Q: The target is a DNA-binding XRE family transcriptional regulator from Thermosporothrix.

Target sequence: MTSFREHPVYNRIEAVRKEKGISREELAQALDLRYSELGFIETQKVTPGLALALRISAYLGVPVESLFSLTPYQSEWLV

Starting minibinder: MSKDDEIDDILEEVMDELEEEGIELGLLSEAAMSEFAKDIYSSKEITDIWKSMPENERHEVLKKIIKERFKKFLKKLREAAEKAS

Folding the sequences together gives this model.
Amino acid sequence: MTSFREHPVYNRIEAVRKEKGISREELAQALDLRYSELGFIETQKVTPGLALALRISAYLGVPVESLFSLTPYQSEWLV
Amino acid sequence: MSKDDEIDDILEEVMDELEEEGIELGLLSEAAMSEFAKDIYSSKEITDIWKSMPENERHEVLKKIIKERFKKFLKKLREAAEKAS
Repeated sequence: MTSFREHPVYNRIEAVRKEKGISREELAQALDLRYSELGFIETQKVTPGLALALRISAYLGVPVESLFSLTPYQSEWLV
Repeated sequence: MSKDDEIDDILEEVMDELEEEGIELGLLSEAAMSEFAKDIYSSKEITDIWKSMPENERHEVLKKIIKERFKKFLKKLREAAEKAS
């Protein structure tokens, strides 16, 4: 058994950027990412590194801990 | 419609298809995915196919190539993780 595997990191990036009226393409350009790369992060197929997570937080103007969690965002899924 | 825009679409399709096949994607950091994508965007083989094949045929050809390269990439990541343990 290896500890190499990334622990799942859940996020609310798509929800927060839509709330602020920011398209995936706009956010991807601001982060210097292709829109597909941001899409993989938003859909939790790819885990962002700490620096990228902080850049997302800074651009969206919200605390990083409000965007990312090691546990699922249950309130959205239970409604 | 640029080559890189079509590659972006293909990458999304490949990732979806691999998840449907039960392939674990949890080894992917953003850094690893970025390195793979950079190799795809700069690939001479992929660029040559994109330029030489008709638009209505090249998508499926490129998707097969990219999917196979991605499977090999995932295999290398898994093997590296096993050696590190």

A: Every structure and effect on binding here is computed, so each is a plausible estimate rather than a measurement.

Q: Binder Met15 rests against target Phe40 and Lys45, binder Glu24 pairs with target Arg5, and binder Ser29 grazes target Val46 and Thr47. What does M15I+E24Y+S29Y do?

A: It is predicted to weaken binding, so the start remains the baseline. No reliable pose emerges to show which mutation is responsible.

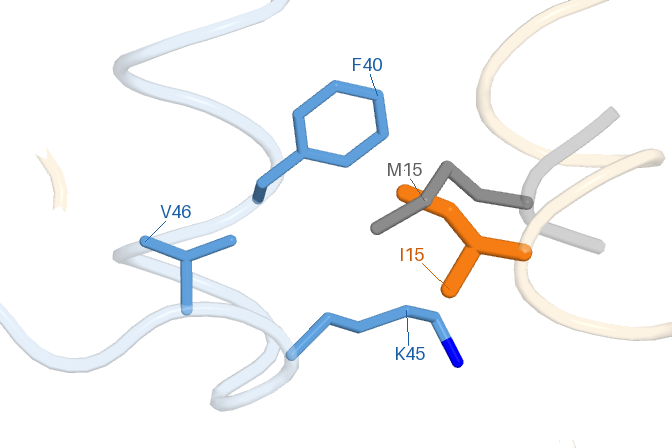
M15I beside target Phe40, Lys45 and Val46, with the old side chain gray, the new one orange and target residues blue. Only one of the repeated predictions is pictured each time, with dashes for its possible hydrogen bonds; the text counts only contacts that most of the models share.

Q: What about D8A+E30Y+S85G? Binder Asp8 bonds with target Arg34 and Ser36, binder Glu30 hydrogen-bonds to the target's Thr47 and Gly49 backbone, and binder Ser85 brushes target Met1.

A: Predicted binding weakens sharply, and the variant is dropped. Its placement is uncertain, though removing polar anchors at two sites is a plausible cause.

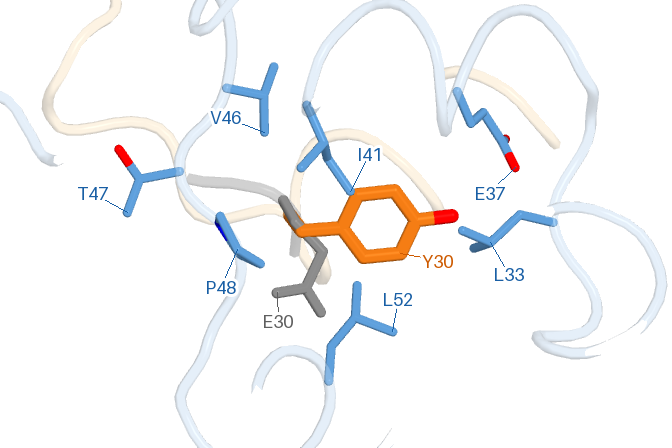
E30Y near target Thr47, Pro48 and Leu52.

Q: Binder loop residue Leu27 lies against target Phe4 and Arg5. The binder's Ala81 also touches that phenylalanine, while its Ala37 has no steady partner. How does L27F+A37T+A81D fare?

A: This variant is predicted to strengthen binding and becomes the baseline. Binder Phe27 meets target Pro8, Val9 and Tyr10, with backbone hydrogen bonds to target Gln44 and Lys45. Binder Thr37 hydrogen-bonds to target Glu37, and binder Asp81 stays against target Phe4. Together these may outweigh the lost salt bridges to target Arg5 and Lys45.

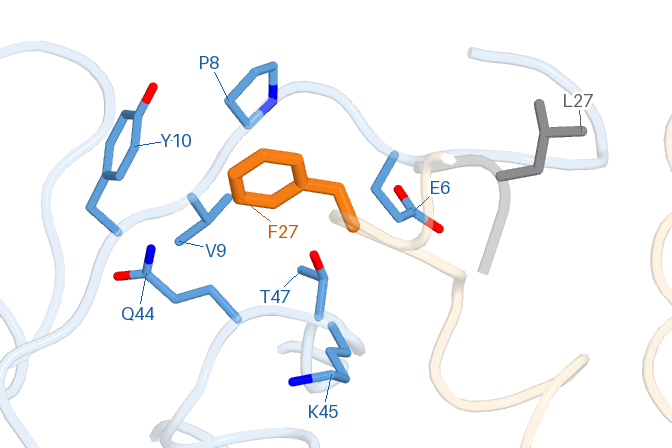
L27F near target Pro8, Val9 and Tyr10, with the old binder overlaid on the new pose.

Q: D4T+F27L+L74N removes that ring again. Binder Asp4 only skims target Arg34, and binder Leu74 has no lasting target contact. What happens?

A: The model predicts weaker binding, so the baseline stands. Binder Thr4 hydrogen-bonds to target Arg34, but binder Leu27 touches only target Glu6, and the loop loses backbone bonds. That may explain it, although a polar residue at binder position 74 could also unsettle the fold.

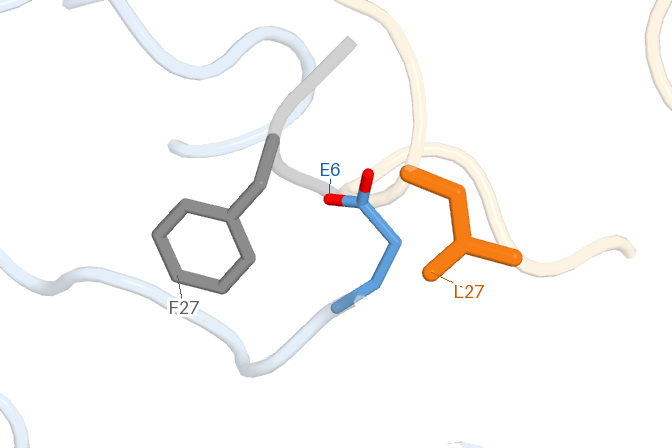
F27L beside target Glu6, with the old binder overlaid on the new pose.

Q: In the binder's second helix, Tyr41 leans on target Arg34, while binder Trp50 and Ser85 lack steady target contacts. What comes of Y41F+W50H+S85Q?

A: Binding is predicted to strengthen, and all three mutations carry forward. Binder Phe41 still meets target Arg34, and the other two stay off the interface. Binder Met33 and Thr37 gain packing against target Glu37, as does binder Leu11 against target Ser36. The helices may settle more snugly, but no single mutation can be credited.

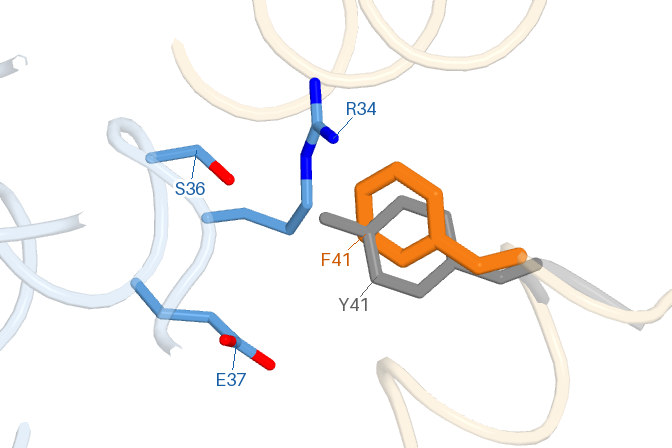
Y41F with target Arg34, Ser36 and Glu37.

Q: And D4E+R78K+D81L? Binder Asp4 and Arg78 graze target Arg34 and Phe4, respectively. Binder Asp81, in the fourth helix, lies along target Thr2 to Phe4 and hydrogen-bonds to target Ser3.

A: It is predicted to weaken binding and is set aside. Binder Glu4 reaches target Arg34, but binder Lys78 and Leu81 hold no steady contact. Leucine's side chain cannot replace aspartate's hydrogen bonds, which probably contributes.

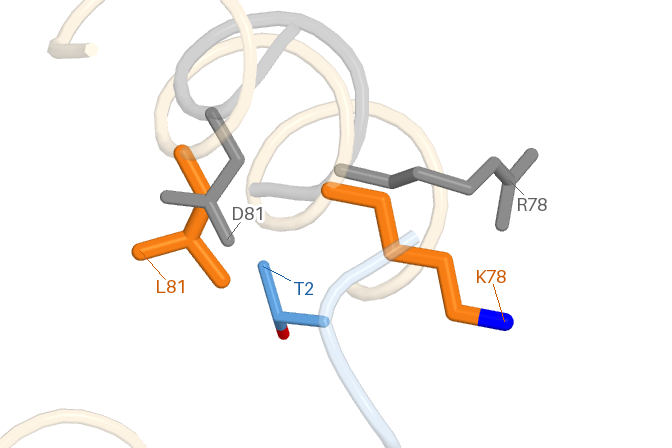
D81L and R78K with target Thr2, the old binder overlaid on the new pose.

Q: Binder Asp8 still holds target Arg34 and Ser36, binder Asp9 has no stable partner, and binder Phe27 sits against target Pro8, Tyr10 and Gln44. What follows from D8I+D9W+F27L?

A: Much weaker binding is predicted, leaving the baseline unchanged. With no dependable pose, a cost from losing the Asp8 bonds or the Phe27 ring on the binder is only an inference.

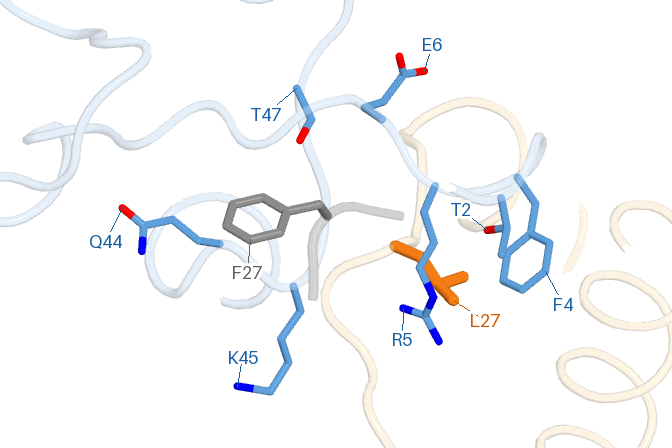
F27L near target Phe4, Arg5 and Gln44, with the variant overlaid on the baseline pose.

Q: How about D4Y+D5L+E24G? Target Arg34 is brushed by binder Asp4 and salt-bridged by binder Asp5, while binder Glu24 has packing and a backbone hydrogen bond with target Arg5.

A: These mutations are predicted to weaken binding greatly and are not kept. Binder Tyr4 hardly reaches target Arg34, and binder Leu5 and Gly24 disengage. Removing acids near two target arginines likely costs attraction, and glycine may loosen the loop.

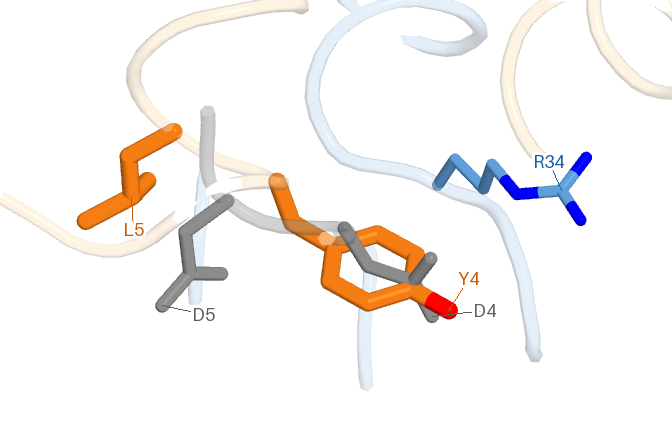
D4Y and D5L beside target Arg34.

Q: In the binder's first helix, Glu12 pairs with target Arg24 and touches target Tyr35. Binder Glu24 and Gly26 make backbone hydrogen bonds to target Arg5. What does E12L+E24D+G26S give?

A: It is predicted to strengthen binding greatly, making it the new baseline. Binder Leu12 nestles among target Tyr35, Ser36, Gly39 and Phe40, a largely nonpolar patch that plausibly suits leucine better than a charge. Binder Asp24 salt-bridges target Arg5, and binder Ser26 hydrogen-bonds to that arginine and the target's Glu6 backbone. Either region could drive the gain, which comes despite lost salt bridges to target Arg34.

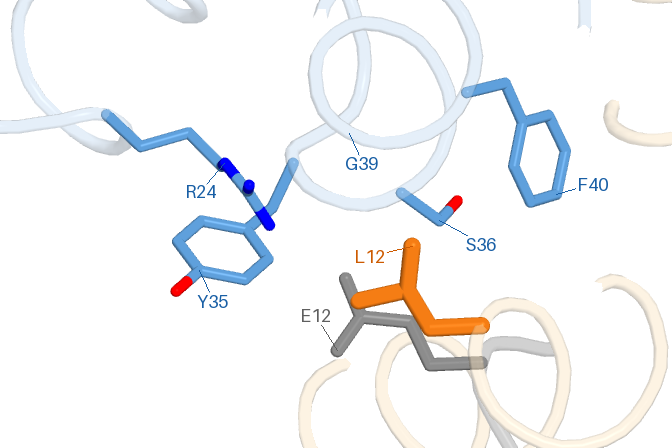
E12L among target Arg24, Tyr35, Ser36, Gly39 and Phe40.

Q: D24N+S34D+D81E alters that partner of target Arg5. Binder Ser34 skims target Glu37, and binder Asp81 hydrogen-bonds to target Ser3 and Phe4. What is the effect?

A: Predicted binding weakens substantially, so the baseline holds. None of the new residues keeps a steady contact. Asparagine lacks the charge for a salt bridge, binder Asp34 may repel target Glu37, and binder Glu81 may be too long for its site.

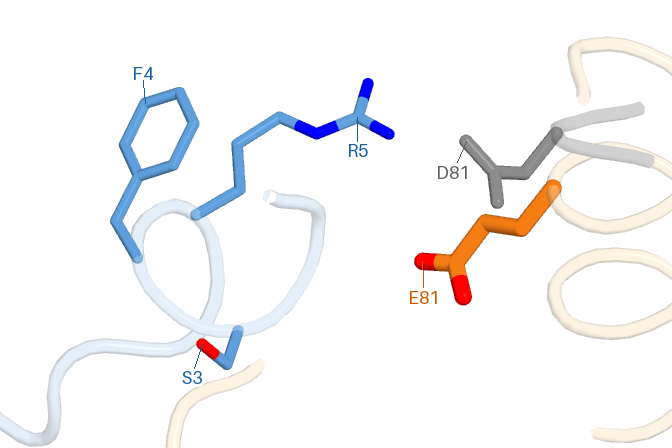
D81E near target Ser3, Phe4 and Arg5.

Q: Binder Leu12 and Met15 both touch target Phe40, and binder Phe41 meets target Arg34. What about L12H+M15R+F41Y?

A: This is predicted to weaken binding severely and is discarded. The complex has no trustworthy arrangement. Polar replacements probably suit target Phe40 poorly, and binder Arg15 would bring positive charge near target Lys45.

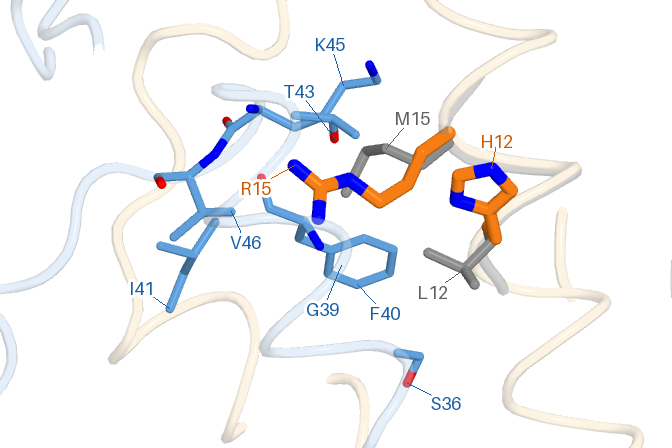
L12H and M15R near target Phe40 and Lys45, with the variant overlaid on the baseline pose.

Q: And D8V+M33H+D81H? Binder Asp8 and Asp81 hydrogen-bond to target Ser36 and Ser3, respectively, and binder Met33 lies among target Glu37, Phe40 and Val46.

A: Binding is expected to weaken a great deal, and the baseline stays. The binder cannot be placed reliably. Three contact sites change together, so the cost cannot be apportioned.

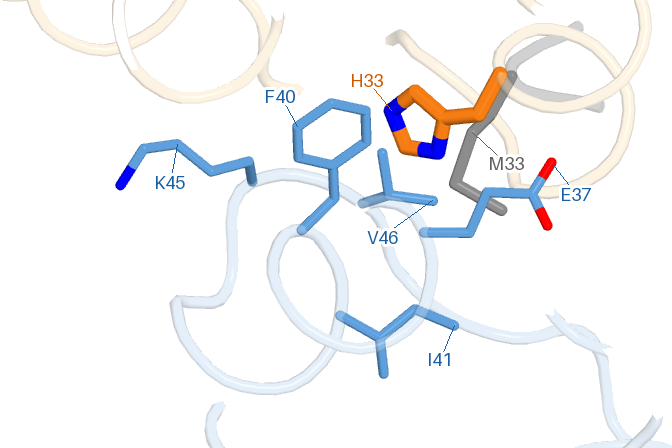
M33H among target Glu37, Phe40 and Val46, with the variant overlaid on the baseline pose.

Q: In the binder's loop, Ser26 bonds with target Arg5 and Glu6, and binder Leu28 covers target Val46. Binder Ala80 brushes target Phe4. How does S26N+L28V+A80W do?

A: It is predicted to weaken binding markedly and is not adopted. Binder Asn26 and Val28 make only glancing contacts, Trp80 of the binder makes no steady one, and the salt bridge to target Arg5 disappears. The loop may need serine's compactness and leucine's reach.

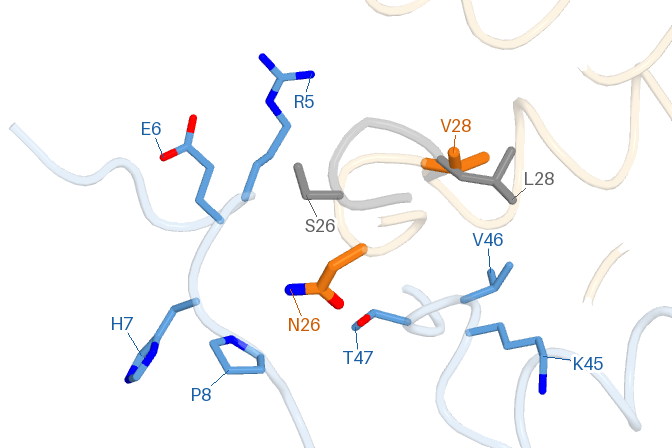
S26N and L28V with target Arg5, Glu6, Lys45 and Val46.

Q: What of M33F+S34T+F70M? Binder Met33 contacts target Glu37, Phe40 and Val46, while binder Ser34 and Phe70 graze target Glu37 and Phe40, respectively.

A: The prediction is much weaker binding, so nothing carries forward. Binder Phe33 keeps the same partners, while binder Thr34 and Met70 have none that last. Elsewhere, some bonds to target Ser36, Lys45 and Arg5 go as others form. The contacts give no clear explanation, though the rigid ring might shift the fit.

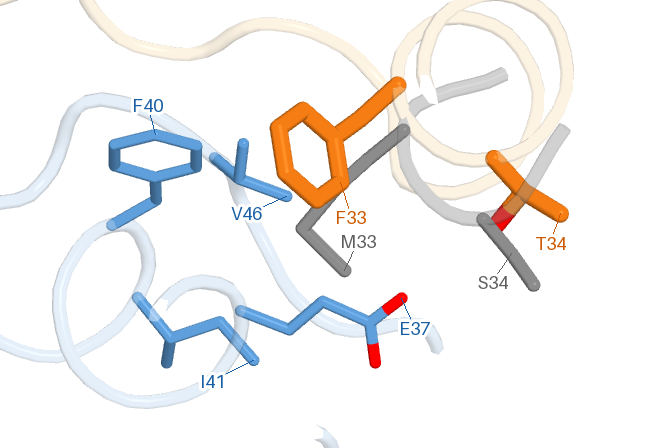
M33F and S34T beside target Glu37, Phe40 and Val46.

Q: Along the binder's second helix, Glu30 meets target Pro48, Gly49 and Leu52, binder Met33 sits by target Glu37 and Phe40, and binder Phe41 touches target Arg34. What does E30K+M33E+F41T do?

A: It is predicted to weaken binding heavily, and the baseline remains. No convincing pose results. One suspect is binder Glu33, which would put a negative charge beside an acid and nonpolar side chains.

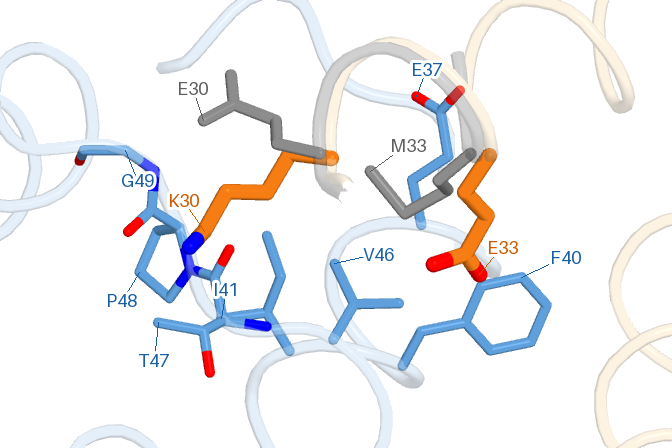
E30K and M33E near target Glu37, Phe40 and Pro48, with the variant overlaid on the baseline pose.

Q: Binder Asp8 hydrogen-bonds to target Ser36, and binder Leu11 and Met33 both contact target Phe40. How does D8V+L11F+M33F compare?

A: Predicted binding is far weaker, so this variant is dropped. Its pose is unresolved, but valine has no hydrogen-bonding side chain, and two added rings could crowd target Phe40.

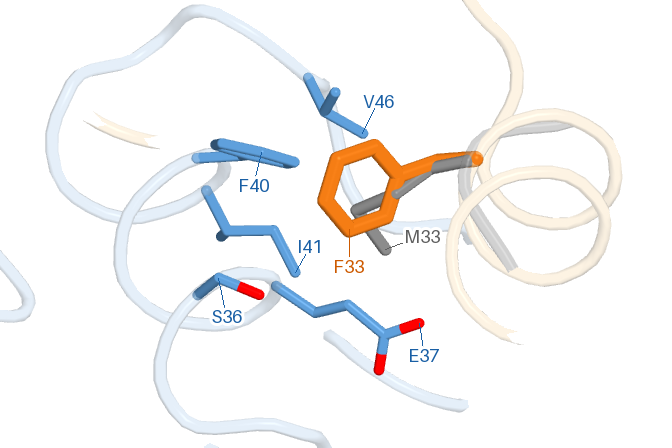
M33F near target Ser36, Phe40 and Val46, with the variant overlaid on the baseline pose.

Q: What about E30Q+D39A+E57K? Binder Glu30 rests on target Pro48 and Leu52 and bonds to the target's Gly49 backbone. Binder Asp39 and Glu57 have no steady target contact.

A: It is predicted to weaken binding and is not kept. Binder Gln30 retains target Gly49 and Leu52 but loses target Pro48, and the other two remain uninvolved. So small a contact change explains little, and the shift toward positive charge may also matter.

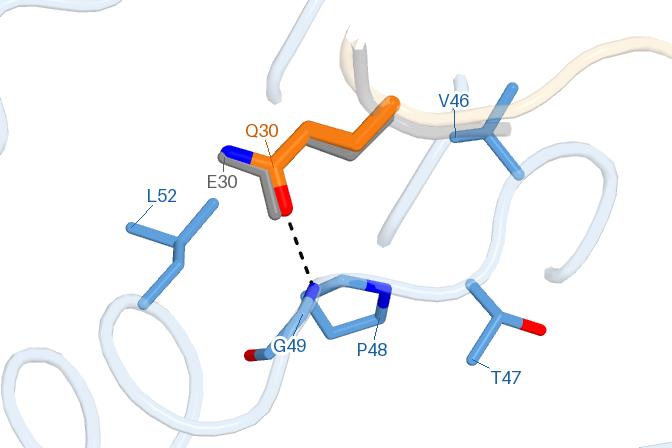
E30Q with target Pro48, Gly49 and Leu52.

Q: Which design comes out best overall?

A: The baseline combining L27F+A37T+A81D, Y41F+W50H+S85Q and E12L+E24D+G26S. It is predicted to bind far more strongly than the start, with a confidently modelled interface.

Its sequence: MSKDDEIDDILLEVMDELEEEGIDLSFLSEAAMSEFTKDIFSSKEITDIHKSMPENERHEVLKKIIKERFKKFLKKLREADEKAQ

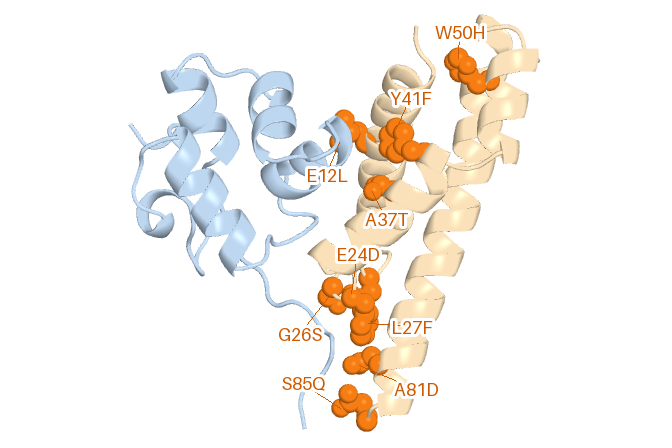
The whole final complex, with the target pale blue, the binder pale orange and side chains that differ from the start as orange spheres.

Q: What does this target want from a binder?

A: The predictions favor a nonpolar center, with binder Leu11, Leu12, Met15 and Met33 around target Phe40, and binder Leu28 on target Val46. They also favor binder Phe27, which ends up against target Phe4 and Arg5, and binder Phe41 against target Arg34.

Around that center they favor well-fitted polar groups: binder Asp8 at target Ser36, binder Asp24 and Ser26 at target Arg5, binder Glu30 at the target's Gly49 backbone, binder Thr37 at target Glu37, and binder Asp81 at target Ser3. Binder Asp16 and Glu19 supply acids for target Lys45.

Because mutations come in groups, each preference is an inference. Still, the predictions argue against charged, polar or bulkier residues in the center, nonpolar replacements for binder Asp8, any tested substitute for binder Asp81, and losing the acid at binder position 24.